# Editing a nanobody against dynein light chain

The target is dynein light chain from Cyclophyllidea.

Target sequence: MSLQKLKIDCEEGLLDTAIEAARKALSQSDSNRSRASYVRRVMDEKYGQAWCCVVGRDFGSELPYLPNHFAFFTVDNVSFLVCKSSENVIT

Starting nanobody, numbered sequentially like the target: QVQLQESGGGLVQAGGSLRLSCAVSGIIASSYNTYWYRQAPGKQRELVAIIFRDGGTMYADSAKGRFTISRDNTKNTVYLQMDNLKPEDTAVYYCNARRDGASYWGQGTQVTVSS

Modelled complex:
Amino acid sequence: MSLQKLKIDCEEGLLDTAIEAARKALSQSDSNRSRASYVRRVMDEKYGQAWCCVVGRDFGSELPYLPNHFAFFTVDNVSFLVCKSSENVIT
Amino acid sequence: QVQLQESGGGLVQAGGSLRLSCAVSGIIASSYNTYWYRQAPGKQRELVAIIFRDGGTMYADSAKGRFTISRDNTKNTVYLQMDNLKPEDTAVYYCNARRDGASYWGQGTQVTVSS
């Protein structure tokens, strides 16, 4: 698998978890929605809610996020945007 | 005591091959993700390859197709096979083992590729 980091604003351990989750998501599913759901769930479980994940090949994004909680990278030309927003209201 | 010791660097002509070794002691290498980084003079350290605890691998675009990372669990050693070397591959190569908050670095091994 090929890795390219596009924008990283997070600690190494958090980035490692996101990359490992992305690699596993690619091996488990061909659906980008399922891949995003898997990665988001891993991040929520390890680092607390609420995480967002976008998975795709070619997209633009503009998202507010908590400082030090953002990773945007590509694995085999599939892009993963992983971040934690400043609003964590779940009802 | 945790120690990572790189070896196998040296001078090689363009198109040649080298195999780097990262001998690991004080931890079990397969319990960590292991990274190869390189740093050329005046440049930032860049990721080259990853081998994960489960044996999966990832490569930077510059290394894919030419470099192969592997692990021998019986020798507690991680390797980087470098083929079709180019002058641009000239750098100090470092291994790094990471798991959660723990991070261990080797001292580096010089690779020089002459034209």

All structures and effects described here come from computational predictions of the binding interface, not from measurements.

## Step 1: p.Phe52Asp + p.Tyr59Trp

Problem: Is p.Phe52Asp + p.Tyr59Trp predicted to bind more tightly or more loosely than the parent sequence, the best design so far?

Solution: Far more loosely, with no reliable pose, so the parent stays. In the parent's CDR2, Phe52 rests against the target's helical Glu20 and Arg23, while Tyr59 hydrogen-bonds, backbone to backbone, with target strand residues Met1 and Leu3. Aspartate removes the ring and may repel Glu20, but either edit could be responsible.

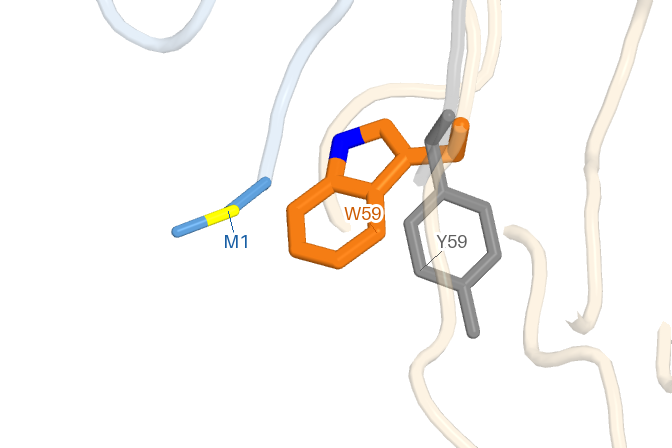
The p.Tyr59Trp edit laid onto the parent's pose near target Met1, with the old side chain gray, the new one orange and target residues blue. Here and below, any dashes link polar atoms that lie close in one sampled model; the description keeps to bonds found in a majority of the models.

## Step 2: p.Asn33Arg

Problem: Does p.Asn33Arg tend to improve or spoil predicted binding?

Solution: It improves it, and this variant becomes the parent sequence. Asn33 in CDR1 hydrogen-bonds to target Glu20. Arginine lies against target Asp16 and forms salt bridges with both Asp16 and Glu20. A long, positive side chain appears to suit this acidic helix face.

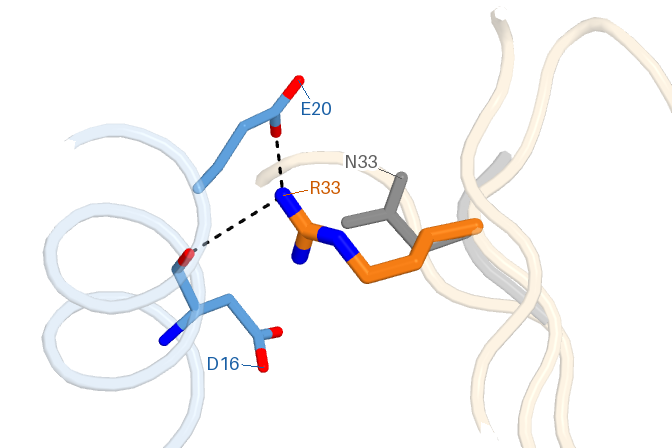
The p.Asn33Arg edit beside target Asp16 and Glu20.

## Step 3: p.Arg33Asn + p.Gly56Ala

Problem: After p.Arg33Asn + p.Gly56Ala, how well is the nanobody expected to bind?

Solution: Less well than before, so the parent stays. Asn33 only grazes target Glu20, and arginine's salt bridges are gone. In CDR2, Ala56 sits against target Arg23, which glycine hardly reaches. Given step 2, the lost charge probably outweighs anything the added methyl group offers.

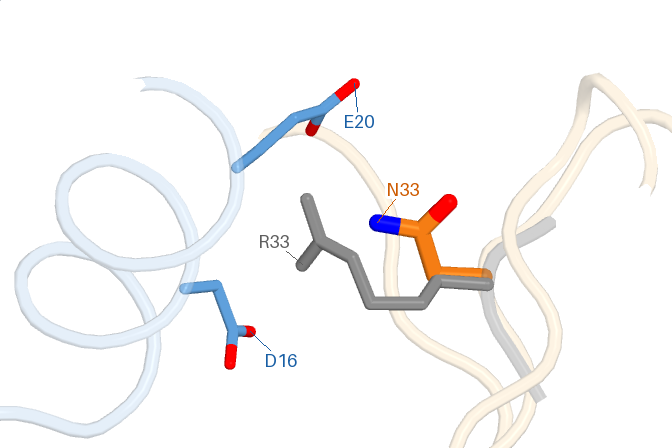
The p.Arg33Asn edit beside target Asp16 and Glu20.

## Step 4: p.Phe52Arg + p.Tyr59Thr

Problem: How does predicted binding shift, if at all, with p.Phe52Arg + p.Tyr59Thr?

Solution: It falls sharply, the pose becomes uncertain, and the parent stays. Arginine at binder position 52 could pair with target Glu20, but it might also repel target Arg23, and it gives up the phenyl ring's packing. The effect of threonine at the strand contact cannot be separated out.

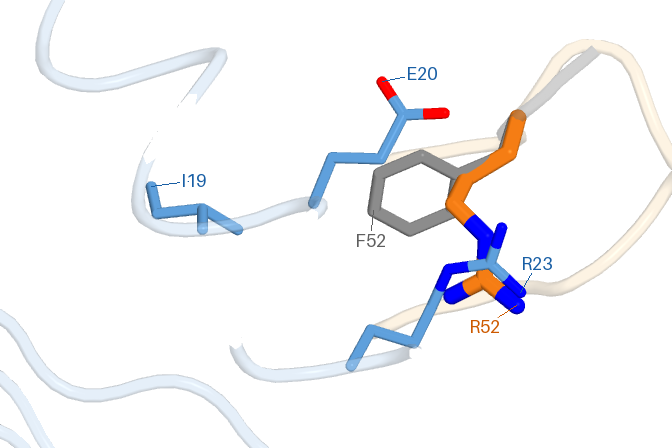
The p.Phe52Arg edit laid onto the parent's pose near target Ile19, Glu20 and Arg23.

## Step 5: p.Phe52Ile

Problem: Is p.Phe52Ile modelled to bind more tightly or more loosely than the parent sequence?

Solution: Much more loosely, without a dependable pose, so the parent stays. Isoleucine is also hydrophobic, yet its branched shape presumably cannot replace a flat ring lying against target Glu20 and Arg23. Losing Phe52 could therefore be enough to explain steps 1 and 4.

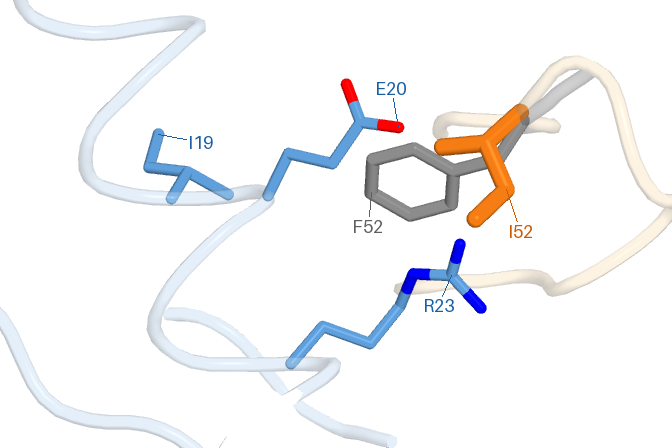
The p.Phe52Ile edit laid onto the parent's pose near target Ile19, Glu20 and Arg23.

## Step 6: p.Tyr35Asp + p.Gly56Pro

Problem: Does p.Tyr35Asp + p.Gly56Pro tend to improve or spoil predicted binding?

Solution: It improves it, and both edits enter the parent sequence. Pro56 nestles against target Arg23, which glycine only brushes, and may stiffen CDR2. Binder Tyr35 hydrogen-bonds to target Asp16, whereas Asp35 makes no lasting contact. Binder Arg33 and Arg53 also lose their salt bridges to target Glu20, and binder Asp61 its hydrogen bond to target Ser2. These contacts do not readily explain the gain, and neither edit can take sole credit.

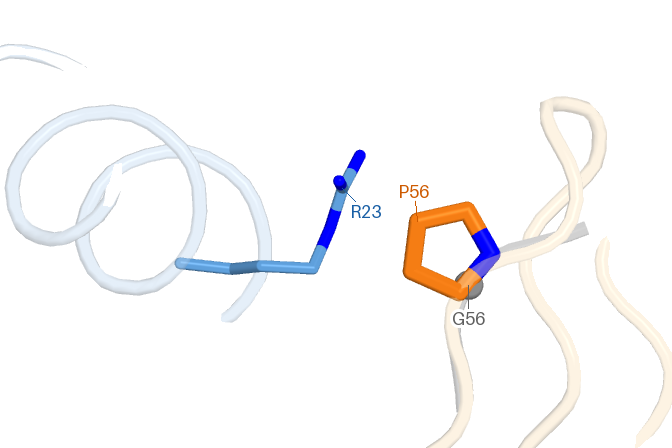
The p.Gly56Pro edit beside target Arg23.

## Step 7: p.Tyr59Asp

Problem: After p.Tyr59Asp, how well is the nanobody expected to bind?

Solution: About as well as before, so the parent stays. Asp59 keeps the backbone hydrogen bonds to target Met1 and Leu3, which need no particular side chain. In the binder's framework, Asp61 gains a backbone bond to target Leu3, while Lys64 loses its contact with target Ser2 and its salt bridge to target Asp76. These changes may offset each other.

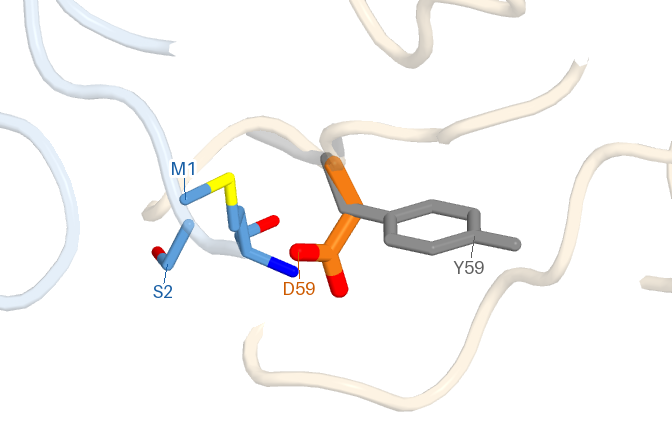
The p.Tyr59Asp edit beside target Met1 and Ser2.

## Step 8: p.Tyr59Met

Problem: How does predicted binding shift, if at all, with p.Tyr59Met?

Solution: It hardly shifts, and the parent stays. Methionine preserves the same backbone pairing with target Met1 and Leu3. Since aromatic, acidic and flexible nonpolar residues fare alike, binder position 59 seems to work mainly through its backbone.

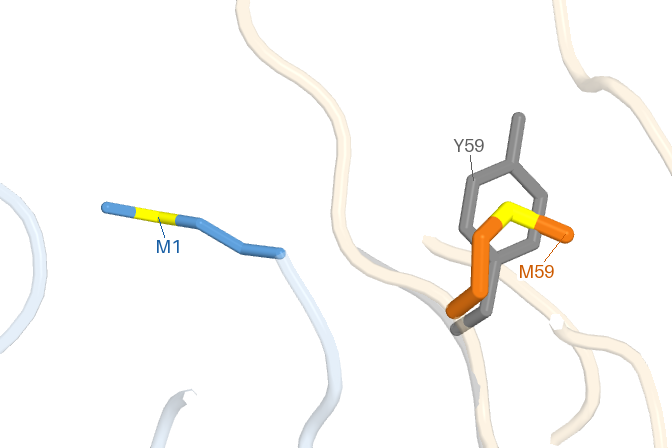
The p.Tyr59Met edit beside target Met1.

## Step 9: p.Phe52Tyr + p.Thr57Arg

Problem: Is p.Phe52Tyr + p.Thr57Arg predicted to bind more tightly or more loosely than the parent sequence?

Solution: Far more loosely, so the parent stays. Tyr52 still lies against target Arg23 but loses the packing with Glu20. In CDR2, Arg57 forms a backbone hydrogen bond with target Met1, which threonine only skims, and binder Asp61 regains its bond to target Ser2. Tyrosine's hydroxyl may fit poorly, though Arg57 could also be costly.

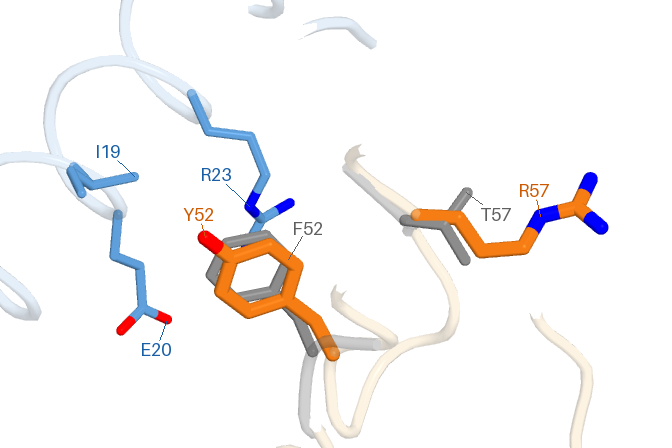
The p.Phe52Tyr + p.Thr57Arg variant near target Ile19, Glu20 and Arg23.

## Step 10: p.Arg98Tyr + p.Asp100Gln

Problem: Does p.Arg98Tyr + p.Asp100Gln tend to improve or spoil predicted binding?

Solution: It spoils it badly, leaving no trustworthy pose, and the parent stays. In the parent's CDR3, Arg98 forms salt bridges with the target's helical Glu12 and Asp16, while Asp100 only grazes target Lys46. Removing arginine's charge is the likelier cause, although the edits come together.

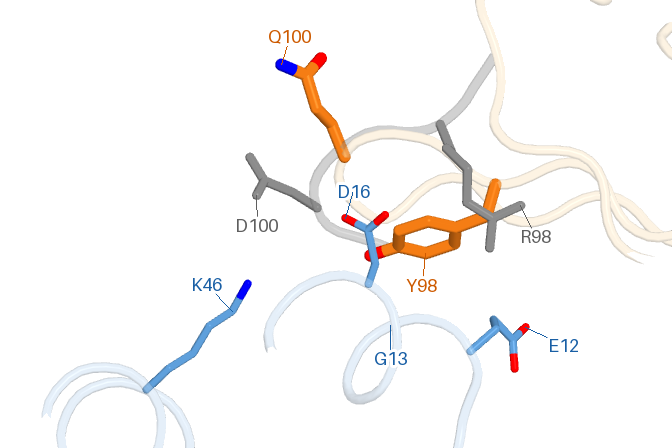
The p.Arg98Tyr + p.Asp100Gln variant near target Glu12, Gly13, Asp16 and Lys46.

## Step 11: p.Ile50Phe + p.Arg98Trp

Problem: After p.Ile50Phe + p.Arg98Trp, how well is the nanobody expected to bind?

Solution: Far less well, with no clear placement, so the parent stays. Tryptophan cannot reproduce binder Arg98's salt bridges to target Glu12 and Asp16. Ile50 in CDR2 makes only faint contact with target Leu3, and a larger ring there might add crowding.

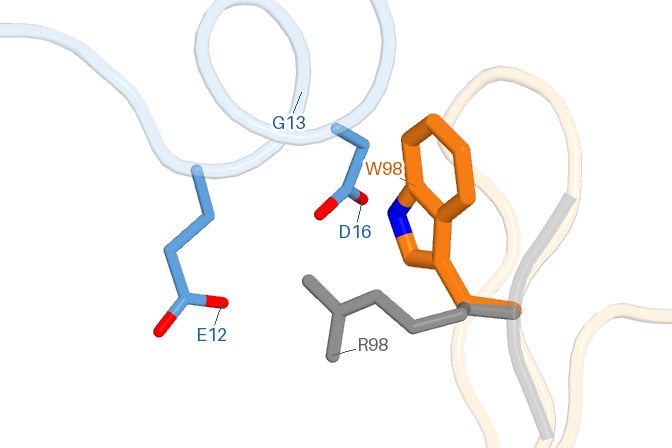
The p.Arg98Trp edit laid onto the parent's pose near target Glu12, Gly13 and Asp16.

## Step 12: p.Arg33Tyr + p.Phe52Tyr

Problem: How does predicted binding shift, if at all, with p.Arg33Tyr + p.Phe52Tyr?

Solution: It drops steeply, no convincing pose emerges, and the parent stays. One edit removes the charge that pairs with target Asp16. The other adds a hydroxyl to the ring against target Glu20 and Arg23. Both changes could contribute.

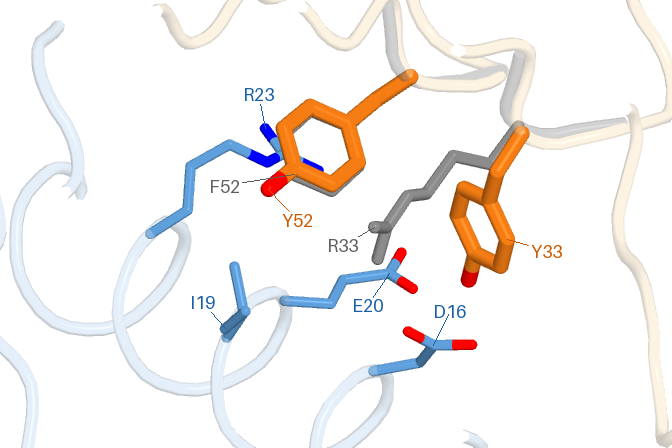
The p.Arg33Tyr + p.Phe52Tyr edits laid onto the parent's pose near target Asp16, Ile19, Glu20 and Arg23.

## Step 13: p.Ile50Pro + p.Asp54Ile

Problem: Is p.Ile50Pro + p.Asp54Ile modelled to bind more tightly or more loosely than the parent sequence?

Solution: Much more loosely, with the pose in doubt, so the parent stays. Asp54 in CDR2 forms a salt bridge with target Arg23, which isoleucine cannot make. Binder Ile50 scarcely meets target Leu3, but proline there could distort the nanobody's backbone. Either might account for the loss.

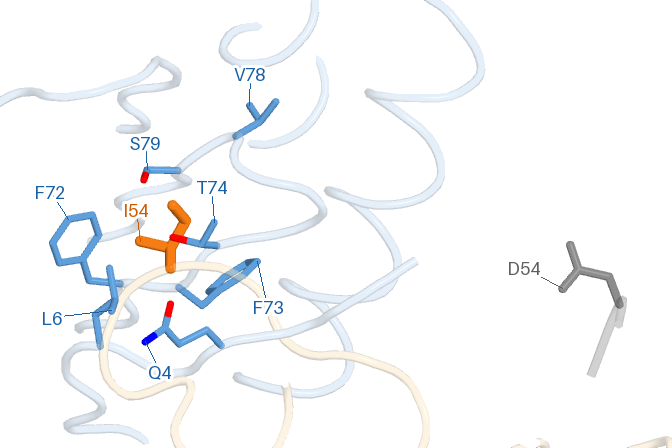
The p.Asp54Ile edit laid onto the parent's pose, with target Gln4, Leu6, Phe72, Phe73, Thr74, Val78 and Ser79 drawn.

## Step 14: p.Met58Val

Problem: Does p.Met58Val tend to improve or spoil predicted binding?

Solution: It spoils it severely, giving no reliable pose, and the parent stays. Met58 in CDR2 fits among target Met1, Leu3, Ile19, Arg23 and Val75, a largely hydrophobic patch where strands meet helix. Valine is shorter and branched, and probably cannot reach in to fill it.

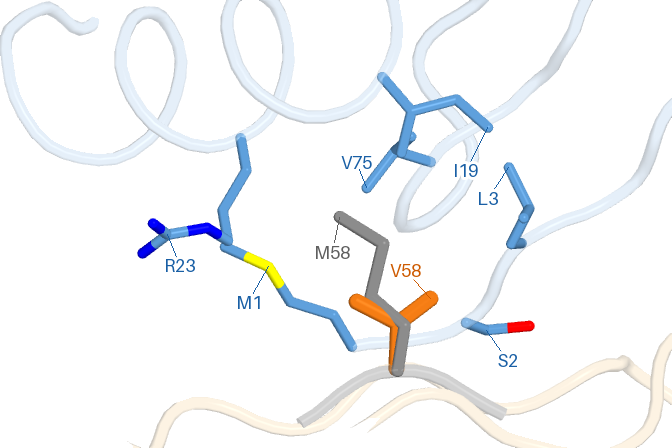
The p.Met58Val edit near target Met1, Ser2, Leu3, Ile19, Arg23 and Val75.

## Step 15: p.Arg33Gln

Problem: After p.Arg33Gln, how well is the nanobody expected to bind?

Solution: Far less well, and its placement is uncertain, so the parent stays. Glutamine can hydrogen-bond but cannot replace the salt bridge to target Asp16. In line with step 2, positive charge and reach seem more useful here than polarity alone.

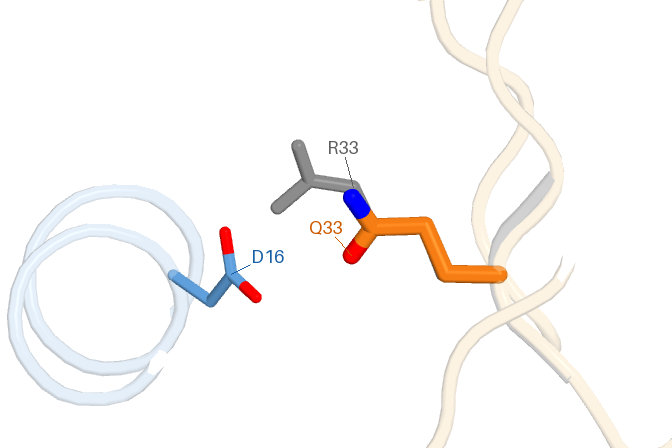
The p.Arg33Gln edit laid onto the parent's pose near target Asp16.

## Step 16: p.Pro56Ala

Problem: How does predicted binding shift, if at all, with p.Pro56Ala?

Solution: It stays about level, and the parent keeps proline. Alanine rests against target Arg23 as proline does. A small nonpolar contact seems sufficient, so proline's rigidity is unlikely to be essential.

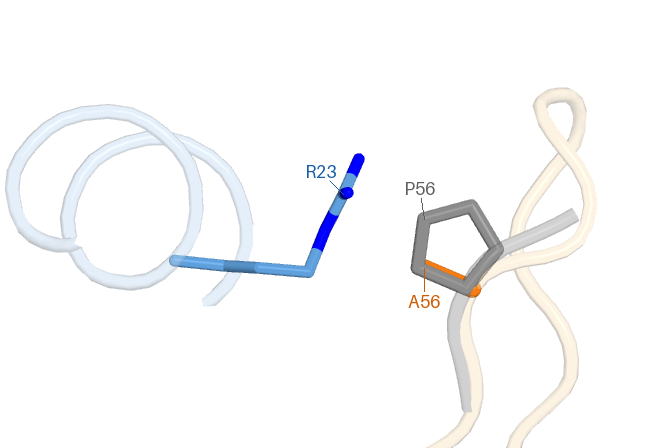
The p.Pro56Ala edit beside target Arg23.

## Step 17: p.Arg98Asn

Problem: Is p.Arg98Asn predicted to bind more tightly or more loosely than the parent sequence?

Solution: Far more loosely, without a credible pose, so the parent stays. Short, neutral asparagine cannot form salt bridges with target Glu12 and Asp16. This lone edit suggests that losing binder Arg98 is enough to explain steps 10 and 11.

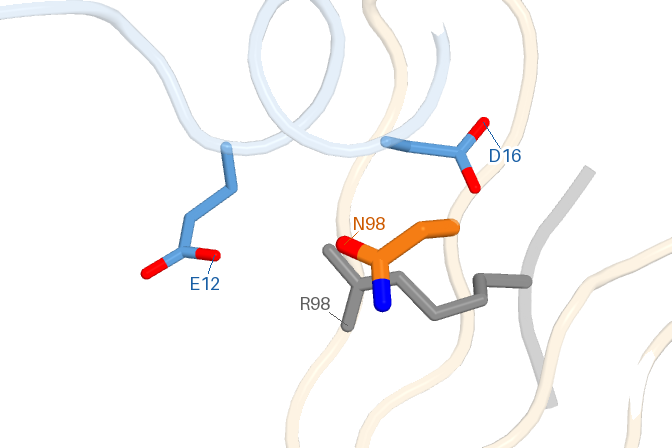
The p.Arg98Asn edit near target Glu12 and Asp16.

## Step 18: p.Tyr59Arg + p.Arg98Ser

Problem: Does p.Tyr59Arg + p.Arg98Ser tend to improve or spoil predicted binding?

Solution: It spoils it greatly, the pose is unresolved, and the parent stays. Serine removes the charge facing target Glu12 and Asp16, the probable cause given step 17. Arg59 could in principle keep the backbone bonds to target Met1 and Leu3, but its own effect is unknown.

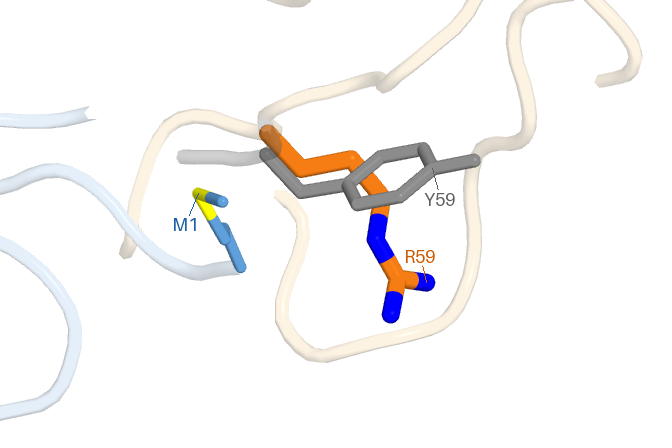
The p.Tyr59Arg edit near target Met1.

## The resulting design

The best design comes from step 6 and carries p.Asn33Arg + p.Tyr35Asp + p.Gly56Pro. It is predicted to bind far better than the starting nanobody, and its modelled interface is moderately confident.

Final sequence: QVQLQESGGGLVQAGGSLRLSCAVSGIIASSYRTDWYRQAPGKQRELVAIIFRDGPTMYADSAKGRFTISRDNTKNTVYLQMDNLKPEDTAVYYCNARRDGASYWGQGTQVTVSS

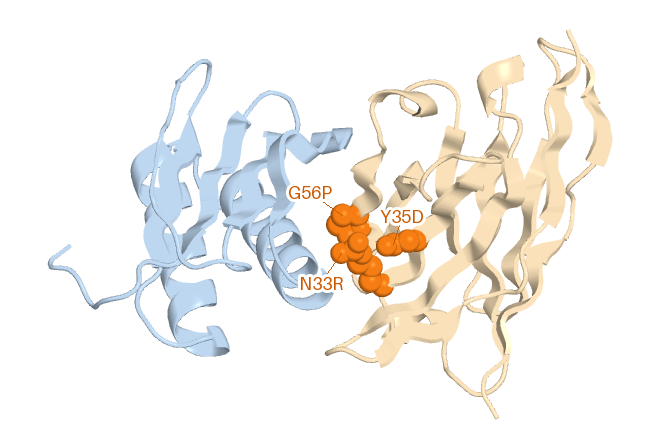
The whole final complex, with the target pale blue, the binder pale orange and side chains that differ from the start as orange spheres.

## What this target wants from a binder

The predictions favor long, positive side chains facing the target's acidic helix: binder Arg33 at Asp16, and binder Arg98 at Glu12 and Asp16. They also favor closely matched nonpolar shapes, with binder Phe52 flat against target Glu20 and Arg23, and binder Met58 reaching into the patch around target Leu3, Ile19 and Val75.

Target Arg23 also meets an acid, binder Asp54, and a small nonpolar residue at binder position 56, where proline and alanine fare alike. Binder position 59 pairs with the target's strand through its backbone and accepts tyrosine, aspartate or methionine. Binder Lys64 adds contacts with target Ser2 and Asp76, though these seem dispensable.

The predictions argue against neutral replacements for either arginine and against shortening Met58 to valine. They also discourage replacing Phe52, since every variant that does so fares far worse. At these positions, merely staying polar or hydrophobic does not appear to be enough.